Scientist: The target is a DC-UbP/UBTD2 N-terminal domain-containing protein from flowering plants: MGCIGSSQARNEGGAKRKKIMKPKPWAHTEPITRAQLTNMREEFWDTSPHYGGQREIWEALRAAAEADLKLAQTIVDSAGVIVQNRDLTLCWDERGARYELPRYVLSEPTNLIREEGQ

The starting nanobody is: QVQLVESGGGLVQAGGSLRLSCAASGRIFGNRPMGWYRQAPGKQRELVAAISGSGRTKYGDFVKGRFTISRGNAKNTVYLQMNSLSVEDTAVYYCAAISPDAGIYFSSNPANVAYWGQGTQVTVSS

Folding the sequences together gives this model.
């Protein structure tokens, strides 16, 4: 009887992919404005592919960073991203290229300055 | 593991020049800001210069145009050209890989450094 999940072969299928998690709340070392955050994010995504890795993987990581958790999981799985840190701060591709994401592209810091002029 | 290896330090007369080099081994570079910091006896470690992945630079106020940070062609080497040296520049100089979270804009705080080199002594004689 091949009932539910008792086969040894089924235990291997899930061990190689990490389930990603919501980033934990974090504070930047200094308060930053939304304009600064936006500029930092654009600079990061524009520059990173020039330092290595595959453009397709970089595009997938940007999409995942901007998506909710369920969609982000689907994106990284389908793109073949190898997740080392579950919050996506460190990932790899199948060729061994390294993808390091700063927390500011993954979430807003708790000390984001919200005010125009204050 | 990540290793930063400095070279180019030594003894130089006041008014002279030195060029420091830092080579990263392991998987350190990418779009990560890099920097040079220094520590004189009895003082706190302070930013000398930082450079971002896009080539933006930031300098400590004491530099006053005398030093120039740059990245090598392969982008895994960082240089510090130091001109018009004075006795006050005597210190141990450290190559640093700055935390991605800080970026170059917050490099003045040494707590934002993720990896330090071993340091190279620069001694300026009068």
């Amino acid at each position: 009887m091949g009932c539910i999940g008792s086969s040894q072969a089924r235990n291997e299928g899930g061990a190689k992919r990490k389930k990603i998690m919501k980033p934990k709340p974090w504070a930047h070392t200094e308060p930053i404005t939304r304009a600064q955050l936006t500029n930092m994010r654009e600079e990061f995504w524009d520059t990173s592919p020039h330092y290595g890795g595959q453009r397709e993987i970089w595009e997938a990581l940007r999409a995942a960073a901007e998506a909710d958790l369920k969609l982000a999981q689907t994106i990284v799985d389908s793109a073949g991203v190898i997740v080392q840190n579950r919050d996506l701060t460190l990932c790899w591709d199948e060729r061994g290229a390294r993808y390091e994401l700063p927390r500011y592209v993954l979430s807003e810091p708790t000390n984001l300055i919200r005010e125009e002029g204050q | 593991q990540v290793q930063l290896v400095e070279s180019g330090g030594g003894l130089v007369q006041a008014g002279g020049s030195l060029r420091l080099s830092c080579a990263a081994s392991g998987r350190i570079f990418g779009n990560r800001p890099m920097g040079w910091y220094r520590q004189a006896p009895g003082k706190q470690r302070e930013l000398v210069a930082a450079i971002s992945g896009s080539g933006r630079t930031k300098y400590g106020d004491f530099v006053k145009g005398r030093f120039t940070i740059s990245r090598g062609n392969a982008k895994n080497t960082v240089y510090l050209q130091m001109n018009s040296l004075s006795v006050e520049d005597t210190a141990v100089y450290y190559c640093a890989a700055i935390s991605p979270d800080a970026g170059i804009y917050f490099s003045s705080n040494p707590a934002n450094v993720a990896y330090w080199g071993q340091g190279t002594q620069v001694t300026v004689s009068s």

Where do they meet?

Colleague: The site spans helical target residues, including Met40, Glu43, Phe44, Tyr51 and Arg103, a strand bearing Arg98 and Glu100, and a loop from His28 to Ile32. Numbering is sequential along each chain, with no antibody scheme. All structures and effects here are computed, and none is confirmed by experiment.

Scientist: What does R27E/R32N do? In CDR1, Arg27 grazes target Arg98, and Arg32 forms a salt bridge with target Glu100.

Colleague: Predicted affinity is much lower, and no reliable pose emerges. Losing the salt bridge is a plausible cause, though the two mutations can't be separated.

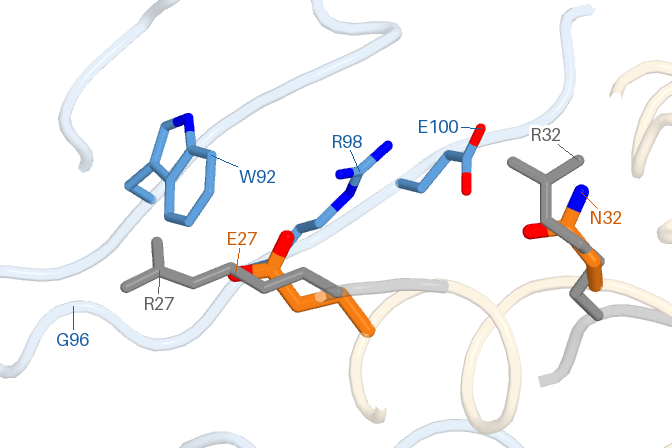
R27E/R32N laid onto the parent's pose near target Arg98 and Glu100, with old side chains gray, new ones orange and target residues blue. Here and below, any dashes link polar atoms that lie close in one sampled model; the text counts only contacts that most of the models share.

Scientist: R32Y/P100W replaces that same Arg32, along with CDR3's Pro100, which rests against target Pro102.

Colleague: The predicted effect is negative, and the binding mode is uncertain. Tyrosine can't supply arginine's charge, and tryptophan may be too bulky here.

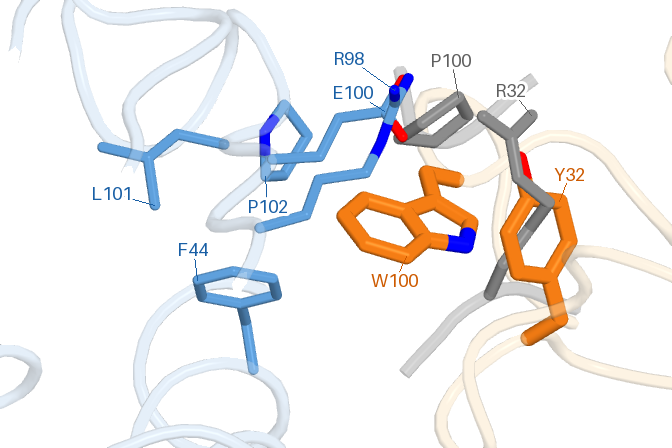
R32Y/P100W near target Phe44, Glu100 and Pro102.

Scientist: And N31F? Asn31 in CDR1 hydrogen-bonds to the target's Ser48 and Phe44 backbone, and lies against Thr47, Ser48 and Tyr51.

Colleague: It is predicted to be strongly deleterious, with no dependable pose. Phenylalanine can't make those side-chain hydrogen bonds and probably crowds a snug polar niche.

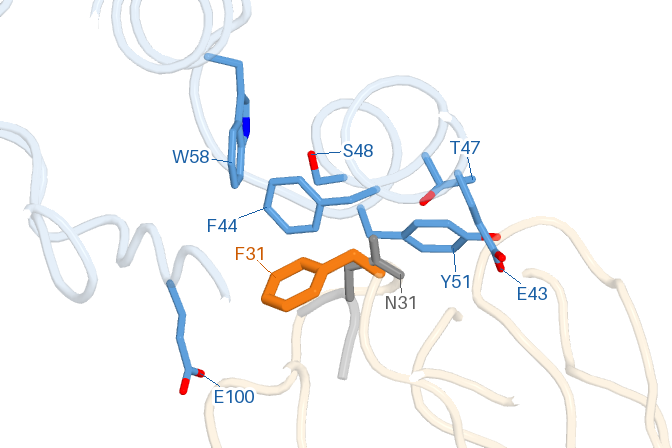
N31F among target Phe44, Thr47, Ser48 and Tyr51.

Scientist: Next door, G30M changes a glycine that just brushes target Tyr51.

Colleague: The modelled interface deteriorates sharply, and the nanobody's placement becomes unclear. Perhaps CDR1 needs a backbone shape that glycine adopts most easily.

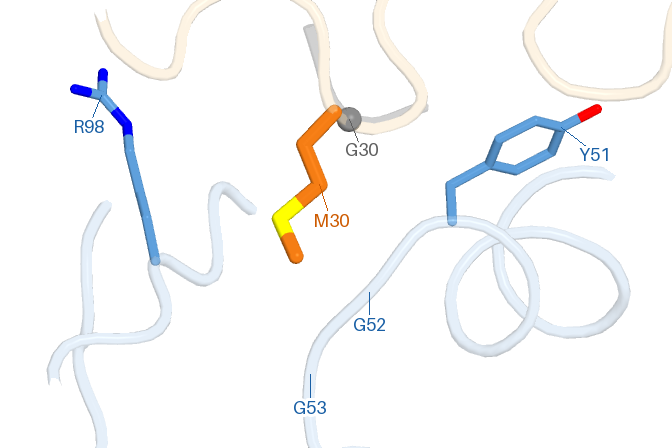
G30M beside target Tyr51, Gly52 and Gly53.

Scientist: What about N112T? Asn112 in CDR3 sits against target Thr29 and hydrogen-bonds to it.

Colleague: That is predicted to impair binding severely, leaving no trustworthy pose. Threonine is also polar, but its shorter, branched side chain may not reproduce the amide's hydrogen bond.

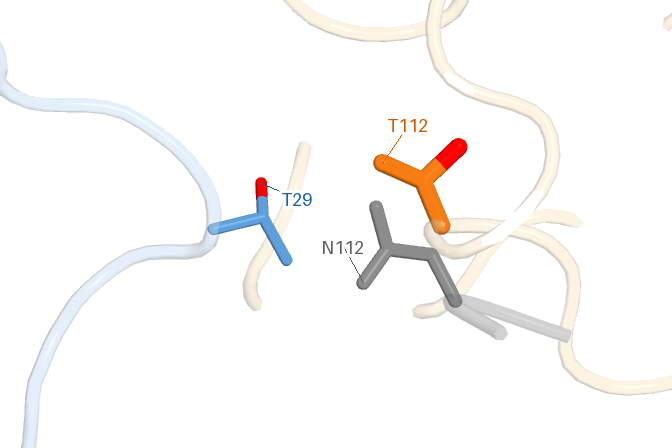
N112T beside target Thr29.

Scientist: Still on the starting design, I28T/Y105M changes CDR1's Ile28, which has no consistent target contact, and CDR3's Tyr105, which leans on target Met40.

Colleague: Predicted affinity is higher, and this mutant becomes the parent. Thr28 likewise has no regular partner, while Met105 settles against target Gln36. Flexible methionine may fit this helix better than a rigid ring, although an indirect contribution from Thr28 is possible.

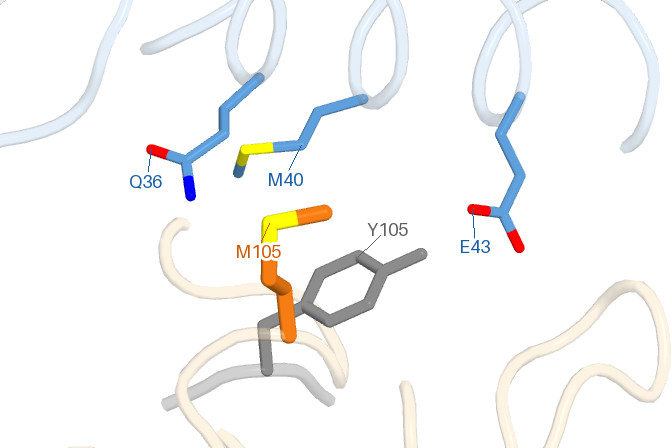
Y105M near target Gln36, Met40 and Glu43.

Scientist: How does R27G/N112Y fare? In this parent, Arg27 presses against target Arg98 despite their shared positive charge, and Asn112 still bonds to target Thr29.

Colleague: It is predicted to be deleterious, so the parent stays. Gly27 loses the contact, and Tyr112 touches Thr29 without a hydrogen bond. Binder Asn31 trades packing for a hydrogen bond with target Thr47, while binder Arg32 approaches target Arg98. That new repulsion and the lost bond may outweigh any relief at position 27.

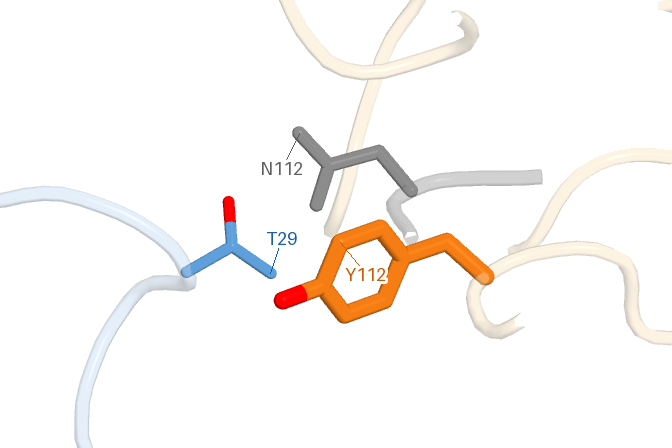
N112Y beside target Thr29.

Scientist: Take G53P/R56N/P100I. In CDR2, Gly53's backbone hydrogen-bonds to target Tyr51, and Arg56, initially salt-bridged to target Glu43, now only skims it. Pro100 lightly touches target Glu100, Pro102 and Tyr104.

Colleague: The modelled interface improves, and all three mutations carry forward. Pro53 keeps the backbone bond and adds packing against Tyr51, Asn56 remains marginal, and Ile100 fits against Glu100 and Pro102. Binder Asn31 stops resting on target Thr47. Fuller packing at positions 53 and 100 could explain the gain, but no mutation is isolated.

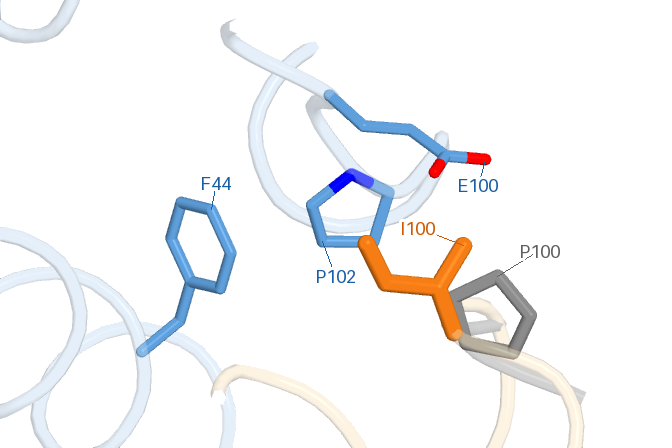
P100I near target Phe44, Glu100 and Pro102.

Scientist: What does G30D do on this parent, where Gly30 still grazes target Tyr51?

Colleague: Predicted affinity is far lower. Asp30 touches Tyr51 just as faintly, so the contacts don't explain it. Together with G30M, it suggests a need for glycine's flexibility or small size.

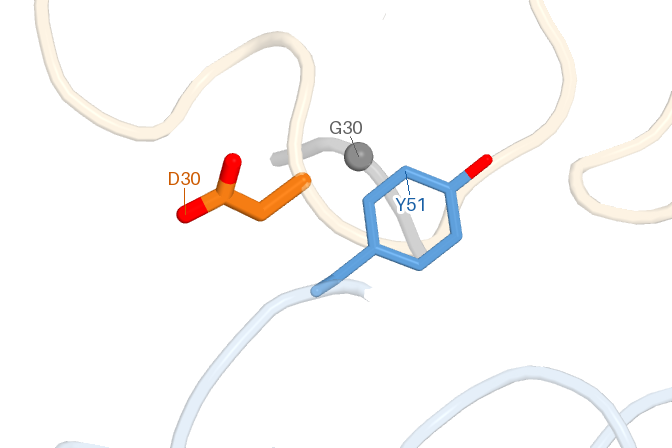
G30D beside target Tyr51.

Scientist: And R27W/G103W/F106L? Arg27 lies against target Arg98. In CDR3, Gly103 brushes target Met40, and Phe106 nestles among target His28, Glu30, Ile32 and Met40.

Colleague: The predicted effect is strongly negative. The pose shifts, and none of the new residues holds a stable contact. Binder Met105 leaves target Gln36, and binder Arg32 nears the like-charged target Arg98. Added bulk at 103 or the missing ring at 106 may unseat CDR3.

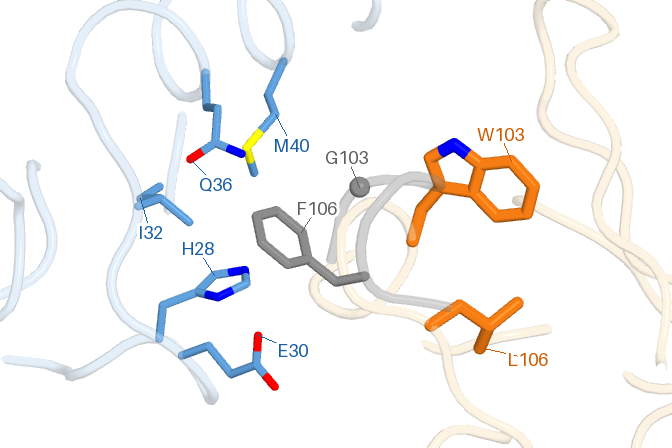
G103W/F106L near target His28, Glu30, Ile32 and Met40.

Scientist: G30R/F106M changes the glycine near target Tyr51 and that same phenylalanine.

Colleague: It is predicted to impair binding greatly. Arg30 rests on Tyr51, while Met106 touches target His28 and Thr29 but gives up Glu30, Ile32 and Met40. Losing Gly30 might account for it alone, so methionine is hard to judge.

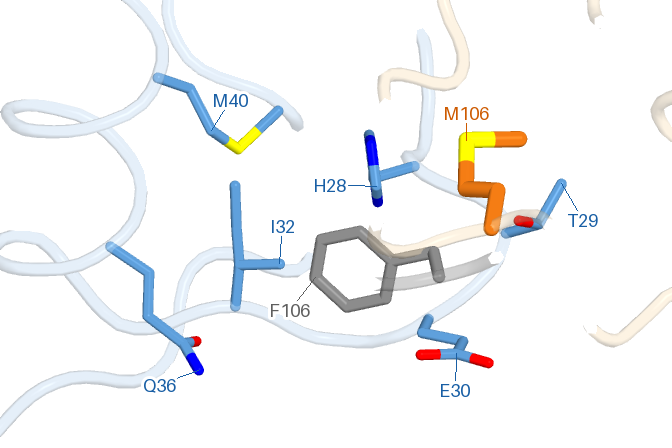
F106M near target His28, Thr29, Glu30 and Ile32.

Scientist: What of R27W/M105T? Arg27 contacts target Arg98, and Met105 contacts target Gln36.

Colleague: The modelled interface deteriorates. Trp27 lies against Arg98 without the charge repulsion, but Thr105 hardly reaches Gln36. The shorter side chain may be the cost, though Arg27 could also be more useful than its charge suggests.

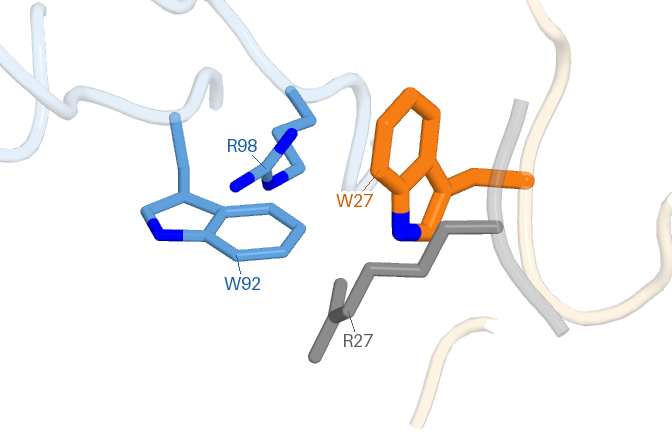
R27W near target Trp92 and Arg98.

Scientist: And F106H alone, replacing the ring that meets target His28, Glu30, Ile32 and Met40?

Colleague: It is predicted to be beneficial and gives the new parent. His106 gives up Ile32 and Met40 but stays against His28 and Glu30, adding a hydrogen bond to Glu30's backbone. In CDR2, Pro53 gains contact with target Thr47, and Ser54 gains a backbone hydrogen bond to target Glu43. A flat ring that can also hydrogen-bond seems well suited to this partly polar target loop.

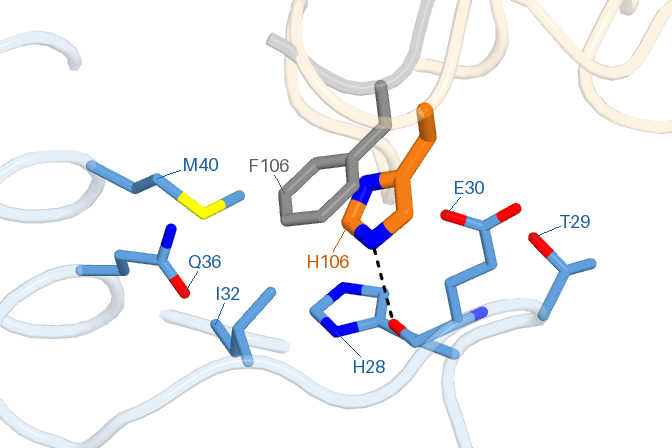
F106H near target His28, Glu30, Ile32 and Met40.

Scientist: R27T/S54I changes the arginine beside target Arg98 and Ser54, which sits against target Glu43 and bonds to it through both backbone and hydroxyl.

Colleague: Predicted affinity is much lower, with no convincing pose. Isoleucine removes the hydroxyl and would put a branched hydrocarbon beside a carboxylate, a likely penalty, though R27T may contribute.

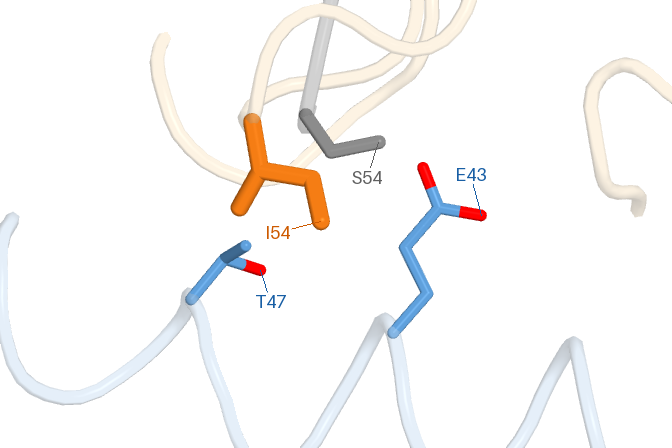
S54I near target Glu43 and Thr47.

Scientist: What happens with H106S/N112F? His106 contacts target His28 and Glu30, and Asn112 bonds to target Thr29.

Colleague: The modelled interface deteriorates badly. Ser106 instead touches and hydrogen-bonds to Thr29, Phe112 merely rests against it, and binder Met105 loses its contact with target Met40. The new bond probably can't make up for losing both the ring and the amide.

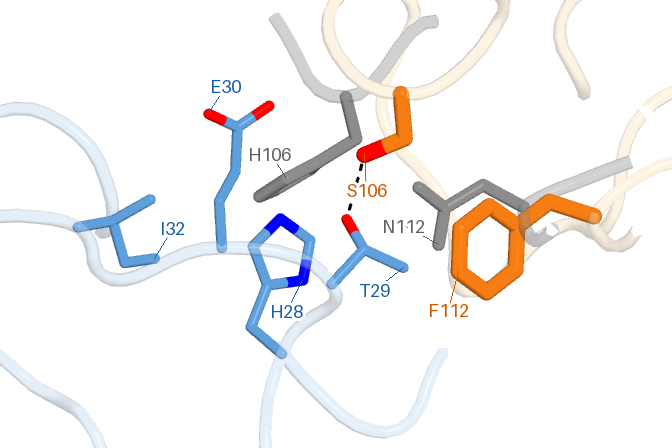
H106S/N112F near target His28, Thr29, Glu30 and Ile32.

Scientist: Which design comes out best overall?

Colleague: The one carrying I28T/G53P/R56N/P100I/Y105M/F106H, with a confidently modelled interface and much higher predicted affinity than the start: QVQLVESGGGLVQAGGSLRLSCAASGRTFGNRPMGWYRQAPGKQRELVAAISPSGNTKYGDFVKGRFTISRGNAKNTVYLQMNSLSVEDTAVYYCAAISIDAGIMHSSNPANVAYWGQGTQVTVSS

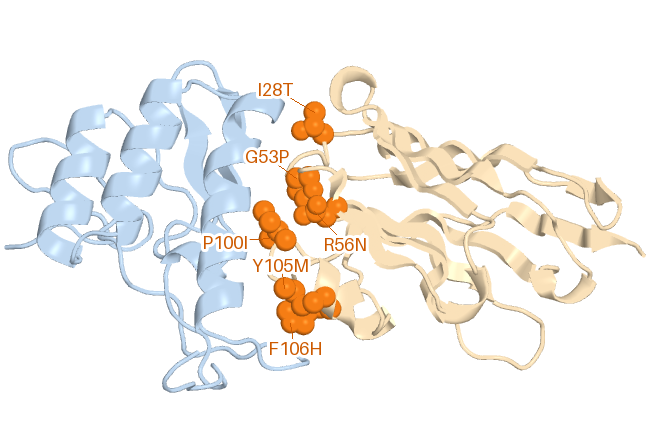
The final complex, with the target pale blue, the binder pale orange and side chains that differ from the start as orange spheres.

Scientist: So what does this target want from a binder?

Colleague: The predictions favor well-placed polar anchors. Binder Arg32 pairs with target Glu100, and binder Asp101, never varied, pairs with target Arg103. The small hydroxyls of binder Ser52 and Ser54 engage target Glu43. In CDR3, His106's polar ring bonds to the backbone of target Glu30, and Asn112's amide bonds to target Thr29. In CDR1, Asn31 is preferred over phenylalanine and ends up against target Phe44.

Around those anchors, they favor moderately sized nonpolar side chains: Pro53 by target Thr47 and Tyr51, Ile100 against target Glu100 and Pro102, and Met105 across target Ile32, Gln36 and Met40. Each comes with other mutations, so its own share is uncertain.

They disfavor replacing binder Gly30, trading hydrogen-bonding side chains for hydrophobic bulk, and swapping Asn112 even for polar threonine. Every mutant that adds tryptophan or replaces Arg27 also has lower predicted affinity, though neither change ever appears alone.